Nanobody design against a bacterial DUF4325 domain-containing protein

Target, the DUF4325 domain-containing protein: MNRINIATDFSRTPGARFVDDGPFSGEEFRLSILVPLFRDENDNSKIVIDLDGCAGFPTSFLEEAFGGIARDYGAKRCLDRFIFKSSEDPLLVEEITQYIKDAR

Starting nanobody, numbered sequentially rather than by an antibody scheme: QVQLQESGGGLVQAGSSLRLACAATGSSRRFSQMGWYRQAPGKQRGMVAIIDVLNKANYADSVKGRFTISRDNAKNTVYLQMNSLKPEDTATYYCHAILIVEEDGRILEYDYWGQGTQVTVSS

Structure prediction before any mutation:
Amino acid sequence: MNRINIATDFSRTPGARFVDDGPFSGEEFRLSILVPLFRDENDNSKIVIDLDGCAGFPTSFLEEAFGGIARDYGAKRCLDRFIFKSSEDPLLVEEITQYIKDAR
Amino acid sequence: QVQLQESGGGLVQAGSSLRLACAATGSSRRFSQMGWYRQAPGKQRGMVAIIDVLNKANYADSVKGRFTISRDNAKNTVYLQMNSLKPEDTATYYCHAILIVEEDGRILEYDYWGQGTQVTVSS
């Protein structure tokens, strides 16, 4: 089982949407962390995403990371694999889940 | 342009230790994977150790317990601590890194290799 804590494994201060917008972008998180976990088509293991510990999340970061990975590999597979933990802000889970479902 | 520069190779006696380092220049991007491969004369290049951006390491069976890979994401640098060296570890050691990018809506994987550093272990 893969566990990702965004604050400790990526950044306590997640940035904007794209690599060109600055450091710690949603695009960088998607490409450097999430894509490697999805490229192995035979790996359907759960991925725990721990959102606690960050100074906040721009909506553009979350949509690029999680909506983006769902556009890349399919919403159903993402919903089947991701387990979100967000005790500090429980509403983030619903928000992110909606980005995944809306990915086209 | 991305370039990988290895350091730390040399000639040592069996049982000694060496520490290899590889610094990536020409990109501020995080590599999804960095690692070390080696090639002895007359052999194919083979994986020694790889480490992902989450610090999950994977080792060839022949080096487990003796070699430790680590990375510093802020410096885009990967290290290989080689303990209890054996003559069989004699090889050219190559740094390897994988960069994942998106171009024109496509996810692409670029592989980068260093020029290699020689490790020679005498009996």
């Amino acid at each position: 089982m893969n566990r990702i804590n965004i604050a400790t494994d990526f950044s306590r201060t997640p940035g904007a949407r794209f690599v060109d917008d600055g450091p710690f972008s949603g695009e960088e998180f998607r490409l450097s962390i999430l894509v490697p976990l999805f490229r192995d088509e035979n790996d359907n293991s759960k991925i725990v995403i721990d959102l606690d510990g960050c100074a906040g999340f721009p909506t553009s970061f979350l949509e690029e990371a999680f909506g983006g990975i769902a556009r890349d590999y399919g919403a159903k597979r993402c919903l089947d694999r991701f387990i979100f933990k967000s005790s500090e802000d429980p509403l983030l889970v619903e928000e992110i889940t909606q980005y995944i479902k809306d990915a086209r | 342009q991305v370039q990988l520069q290895e350091s730390g190779g040399g000639l040592v006696q069996a049982g000694s230790s060496l520490r290899l380092a590889c610094a990536a220049t020409g990109s501020s991007r995080r590599f999804s994977q960095m690692g070390w491969y080696r090639q002895a004369p007359g052999k194919q290049r083979g994986m020694v150790a790889i480490i992902d951006v989450l610090n999950k390491a994977n080792y060839a069976d022949s080096v487990k317990g003796r070699f430790t890979i680590s990375r510093d994401n802020a410096k885009n640098t990967v290290y290989l601590q080689m303990n209890s060296l054996k003559p069989e570890d004699t090889a050219t050691y190559y740094c390897h890194a994988i960069l994942i990018v998106e171009e024109d809506g496509r996810i692409l994987e670029y592989d980068y290799w260093g020029q290699g550093t020689q490790v020679t272990v005498s009996s």

All structures and binding effects described here are computed, not measured.

Mutant 1. S32A+I100L is predicted to be about equivalent to the running best, which remains the starting design. In CDR3, leucine at binder position 100 covers the same hydrophobic patch as isoleucine: target L31, V35 and P36. In CDR1, position 32 only grazes the target as either serine or alanine. Binder I107 trades target D72 for L31, but the interface is otherwise much the same, consistent with a tie.

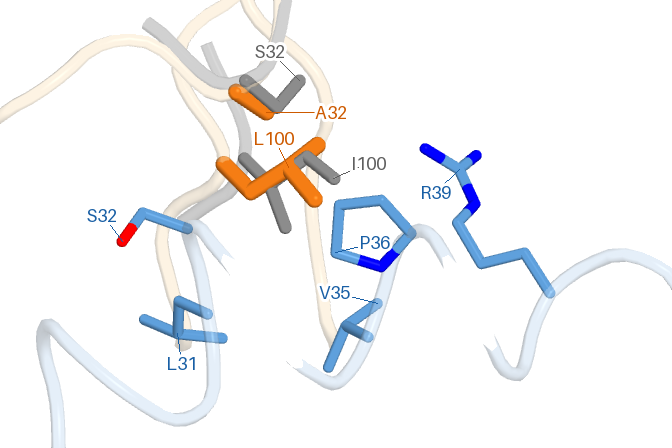
S32A+I100L near target L31, S32, V35 and P36, with old side chains in gray, new ones in orange and target residues in blue. Dashes in these pictures mark polar contacts in a single prediction; some don't hold up in repeat predictions, and the text doesn't count them.

Mutant 2. Versus the running best, I100Q is predicted to bind far worse. The isoleucine rests against target L31, V35 and P36, whereas the glutamine mutant cannot be placed reliably. With no new contacts to inspect, we can only infer that a polar amide suits this nonpolar helical surface poorly.

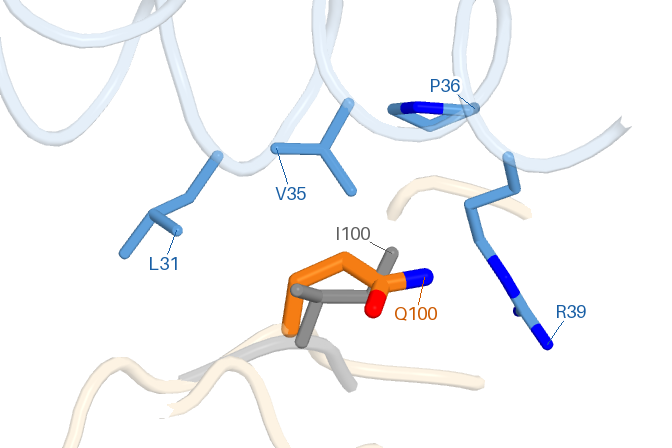
I100Q with target L31, V35, P36 and R39.

Mutant 3. The I107A mutant's modelled grip on the target is far looser than that of the running best. In CDR3, I107 leans against target V35 and D72. Alanine loses both contacts, although its backbone forms a hydrogen bond to target R39. That bond apparently cannot make up for the missing hydrophobic bulk.

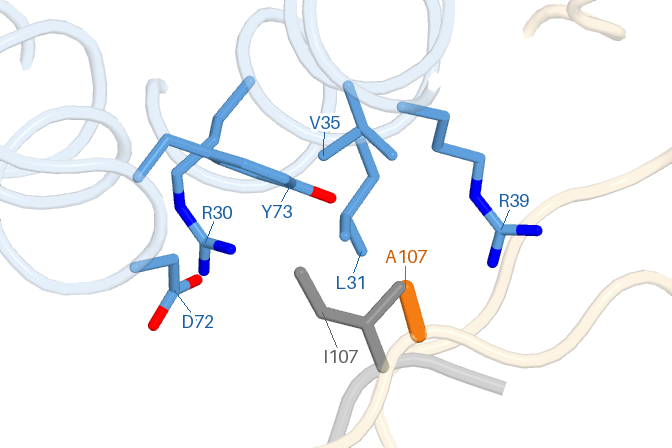
I107A with target L31, V35, R39 and D72.

Mutant 4. Against the running best, L54H loses on predicted affinity. In CDR2, L54 nestles among target I4, D9 and I33; histidine keeps the first two but loses I33. Elsewhere, binder R30 gives up its hydrogen bond to the target F10 backbone and meets F24, while binder I107 leaves target D72. A flat, polar ring probably fits between two isoleucines less well than leucine does.

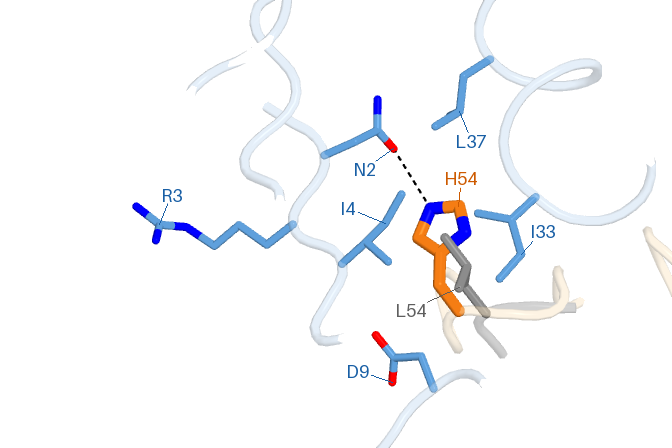
L54H with target I4, D9, I33 and L37.

Mutant 5. Once L54E+I100D is in the sequence, affinity is expected to be far lower. Both original side chains sit on largely hydrophobic surfaces, and no dependable complex emerges once they become acidic. The cost of burying charge is a likely cause, though we cannot divide the loss between the two replacements.

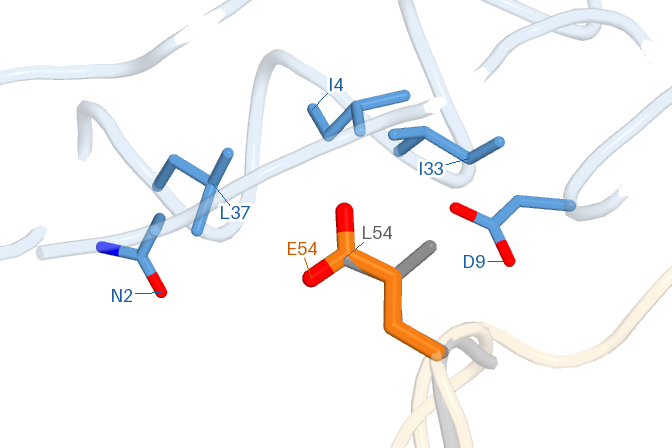
L54E, laid onto the earlier design's pose, with target I4, D9 and I33.

Mutant 6. With the running best as reference, R29Q+E109G is computed to be far worse. In CDR1, R29 lies against target V19 and forms a salt bridge with E28; glutamine keeps only a simple contact with E28. In CDR3, glycine abolishes the salt bridge from position 109 to target R39. Among other shifts, binder R30 gains a salt bridge to target E28 and binder I100 loses target L31. Removing the original charge pairs plausibly explains the drop, but neither replacement is isolated.

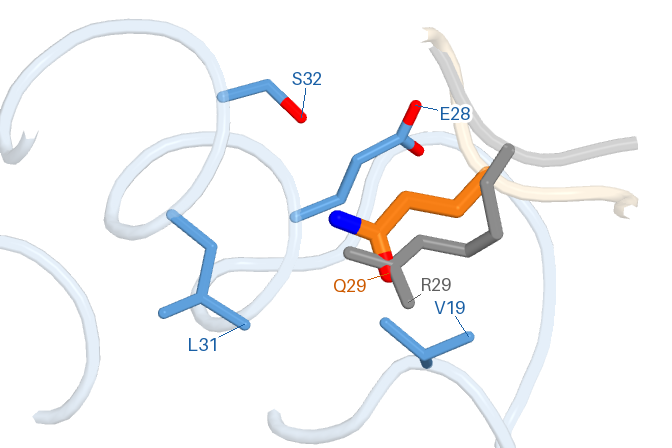
R29Q with target V19, E28, L31 and S32.

Mutant 7. Versus the running best, S32E+I107P is predicted to bind far worse. The nanobody docks differently: binder residue 107 leaves target V35 and D72 for I83, and binder residue 32 brushes target M1 instead of S32 and P36. Proline may distort CDR3, or the added charge may be unwelcome. Because the whole arrangement changes, these contacts cannot distinguish the two explanations.

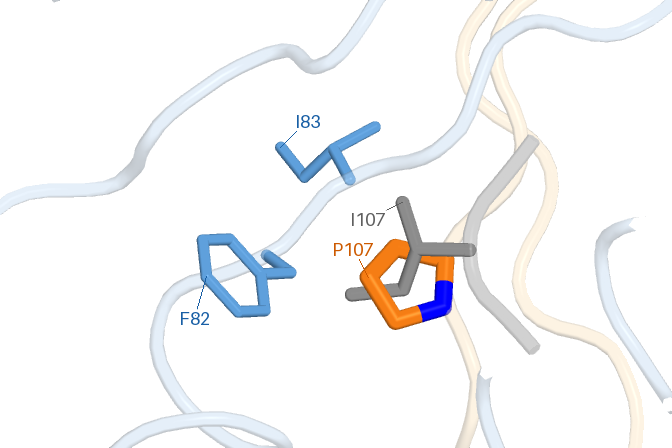
I107P with target F82 and I83, the old binder laid onto the new pose.

Mutant 8. The S32R+I107A mutant's predicted grip is far looser than that of the running best. No trustworthy binding arrangement is found. I107A, which gives up target V35 and D72, is already very costly alone in mutant 3, so we learn little about arginine at binder position 32.

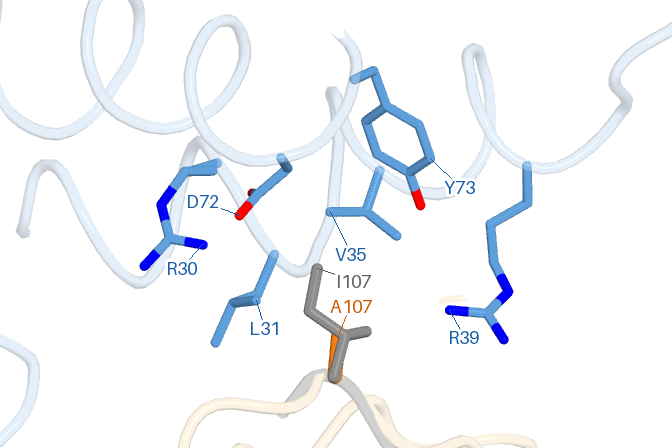
I107A, laid onto the earlier design's pose, with target V35, R39 and D72.

Mutant 9. Against the running best, R30L+I100L wins on predicted affinity, and both replacements are carried forward. In CDR1, binder L30 loses the arginine's hydrogen bond to the target F10 backbone. However, it still touches F10, keeps its own backbone hydrogen bond to target E28, and now lies against E28 too. Binder L100 retains target L31, V35 and P36. Binder V53 gains target S32, and binder I107 moves from target D72 to L31. A compact nonpolar side chain may suit the F10 ring, but the gain belongs to the pair.

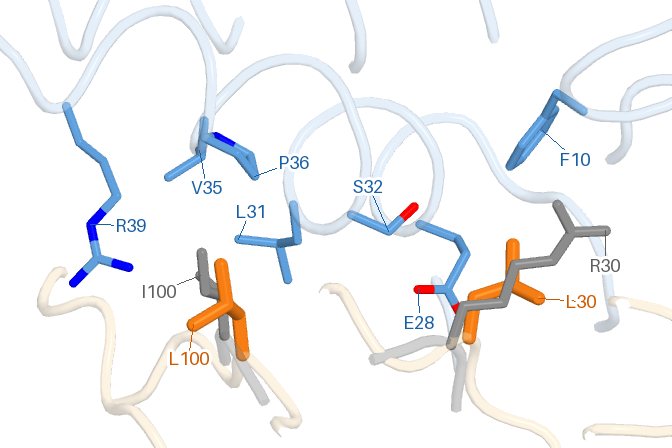
R30L+I100L with target F10, E28, L31, V35 and P36.

Mutant 10. Once D104R is in the sequence, expected affinity is essentially unchanged, and D104 stays. Neither side chain at this CDR3 position makes a lasting contact with the target, which probably explains why even a charge reversal matters so little.

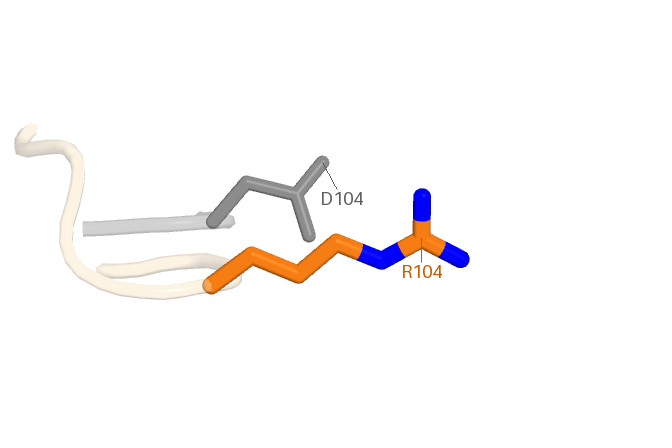
D104R, with no target residue close enough to be drawn.

Mutant 11. Compared with the running best, L30K+K56S is computed to be worse. Binder K30 still touches target F10 and E28 and also reaches F24, but its backbone hydrogen bond to E28 is gone. In CDR2, serine loses the hydrogen bond that K56 makes to target N2. Either loss could contribute, and reaching an extra residue is no guarantee of improvement.

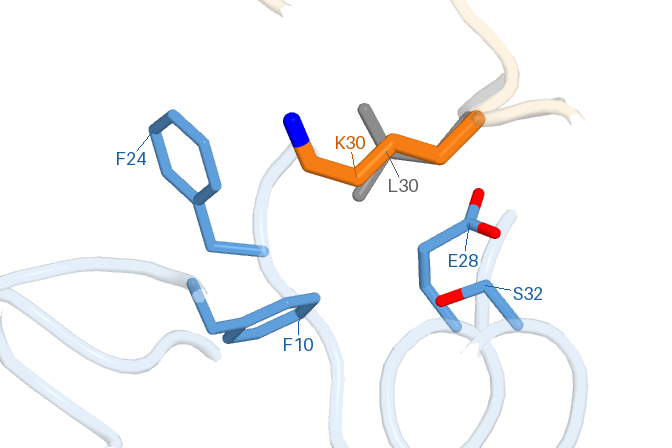
L30K with target F10, F24, E28 and S32.

Mutant 12. Versus the running best, L54G+I107L is modelled to bind far worse. Glycine vacates the site formed by target I4, D9 and I33, only skimming I4. Binder L107 keeps target V35 but exchanges L31 for R39, and binder N73 gains a hydrogen bond to the target D9 backbone. Emptying the position 54 site is a plausible cause, in line with mutant 4, although I107L may share the blame.

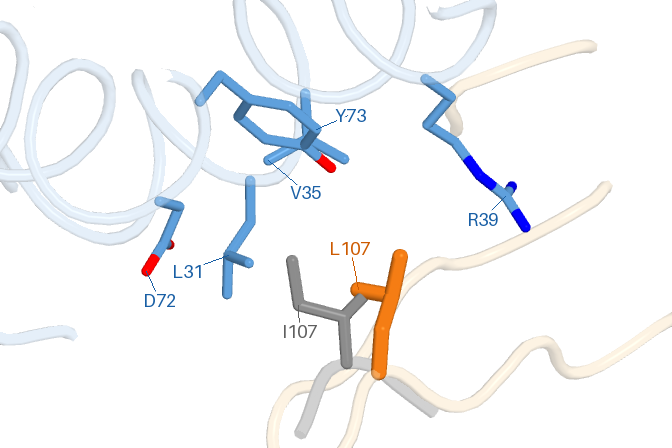
I107L with target L31, V35, R39 and D72.

Mutant 13. The S32A mutant's predicted grip is tighter than before, and it becomes the running best. Like serine, alanine at binder position 32 only grazes target S32 and P36. The new contact is nearby, a backbone hydrogen bond from binder L30 to target S32, so alanine may help CDR1 settle against the helix. The same replacement is part of a tie in mutant 1, where the binder still has R30, suggesting that its value depends on that neighbour.

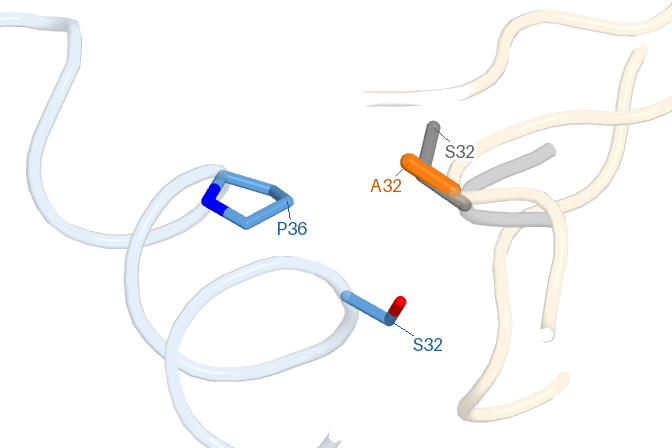
Binder S32A with target S32 and P36.

Mutant 14. Against the running best, K56N+E109D wins on computed affinity, and both replacements are kept. In the design it is made from, binder K56 no longer holds a steady contact, and asparagine only brushes target N2. Binder D109 preserves the salt bridge to target R39 with a shorter side chain, and binder L100 now touches R39 as well. Aspartate may hold that arginine closer to the hydrophobic patch, but neither replacement is tested alone.

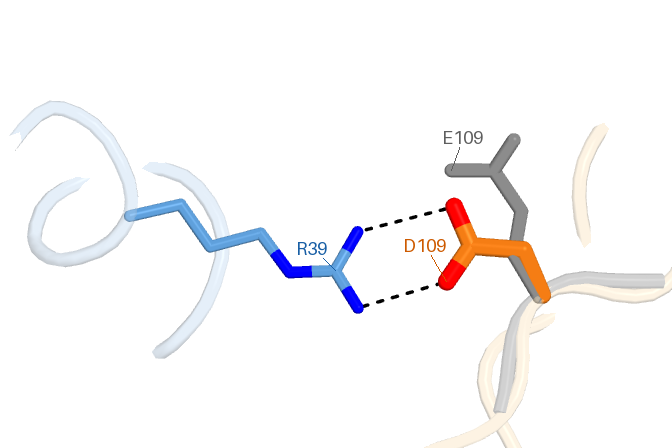
E109D with target R39.

Mutant 15. With E103R in the sequence, affinity is predicted to stay about the same, so E103 remains. Neither glutamate nor arginine here engages the target consistently. Together with mutant 10, this suggests that this short stretch of CDR3 lies outside the working interface.

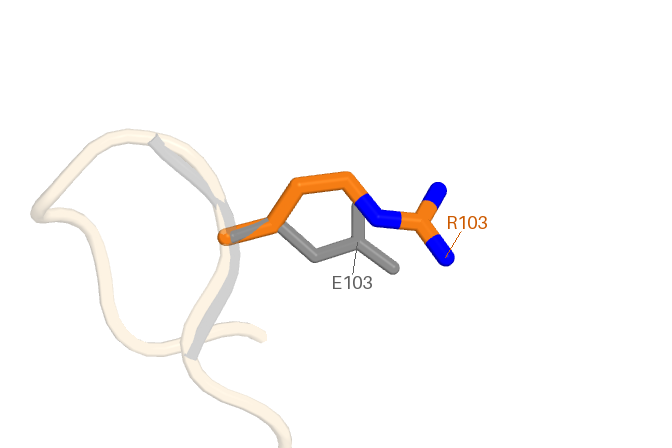
E103R, with no target residue near enough to be shown.

Mutant 16. Relative to the running best, L30N is predicted to be worse, and leucine stays. Binder L30 touches target F10, E28 and S32, with backbone hydrogen bonds to the latter two. Asparagine retains only the interactions with E28. Its small polar amide seems a poor substitute for leucine beside the aromatic F10.

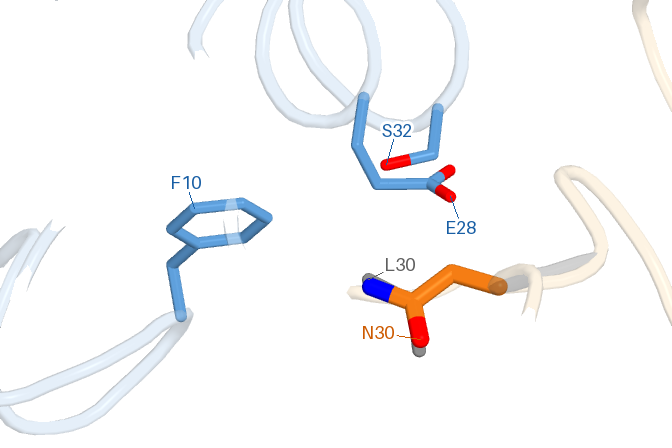
L30N with target F10, E28 and S32.

The overall best is mutant 14, which carries R30L+S32A+K56N+I100L+E109D. It is predicted to bind far better than the starting design, and its interface is modelled with confidence.

Final sequence: QVQLQESGGGLVQAGSSLRLACAATGSSRLFAQMGWYRQAPGKQRGMVAIIDVLNNANYADSVKGRFTISRDNAKNTVYLQMNSLKPEDTATYYCHAILLVEEDGRILDYDYWGQGTQVTVSS

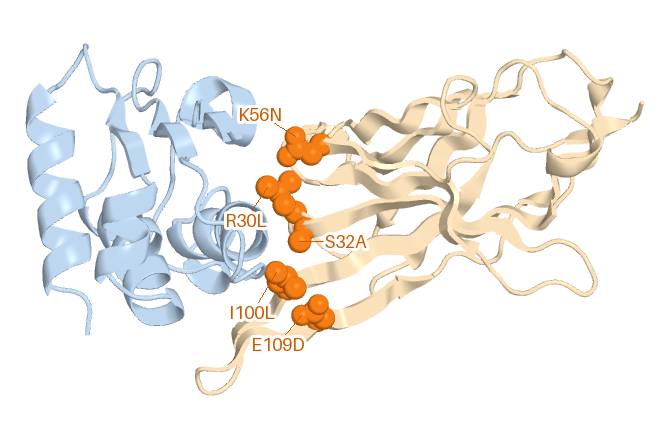
The whole final complex, with the target in pale blue, the binder in pale orange and side chains that differ from the start as orange spheres.

For this target, the predictions favor bulky aliphatic side chains at the core of the interface. Binder L100 and I107 share target L31 and V35, with L100 extending to P36 and R39; isoleucine also serves at position 100. Binder L54 fills the site at target I4, D9 and I33, beside binder V53 on target S32 and I33. Binder L30 covers target F10 while its backbone bonds to target E28 and S32, and it is favored together with alanine at binder position 32.

Around this core, the predictions favor keeping two salt bridges: binder R29 with target E28, and an acid at binder position 109 with target R39. The best design uses aspartate there, together with N56. Binder E102 pairs with target R30 but also sits near target E27, E64 and D72, and its value is untested. Charge reversal at binder position 103 or 104 makes little predicted difference. The changes to avoid, on these predictions, are making binder L30, L54 or L100 polar, trimming away the bulk at 54 or 107, and removing the salt bridges at 29 and 109 together.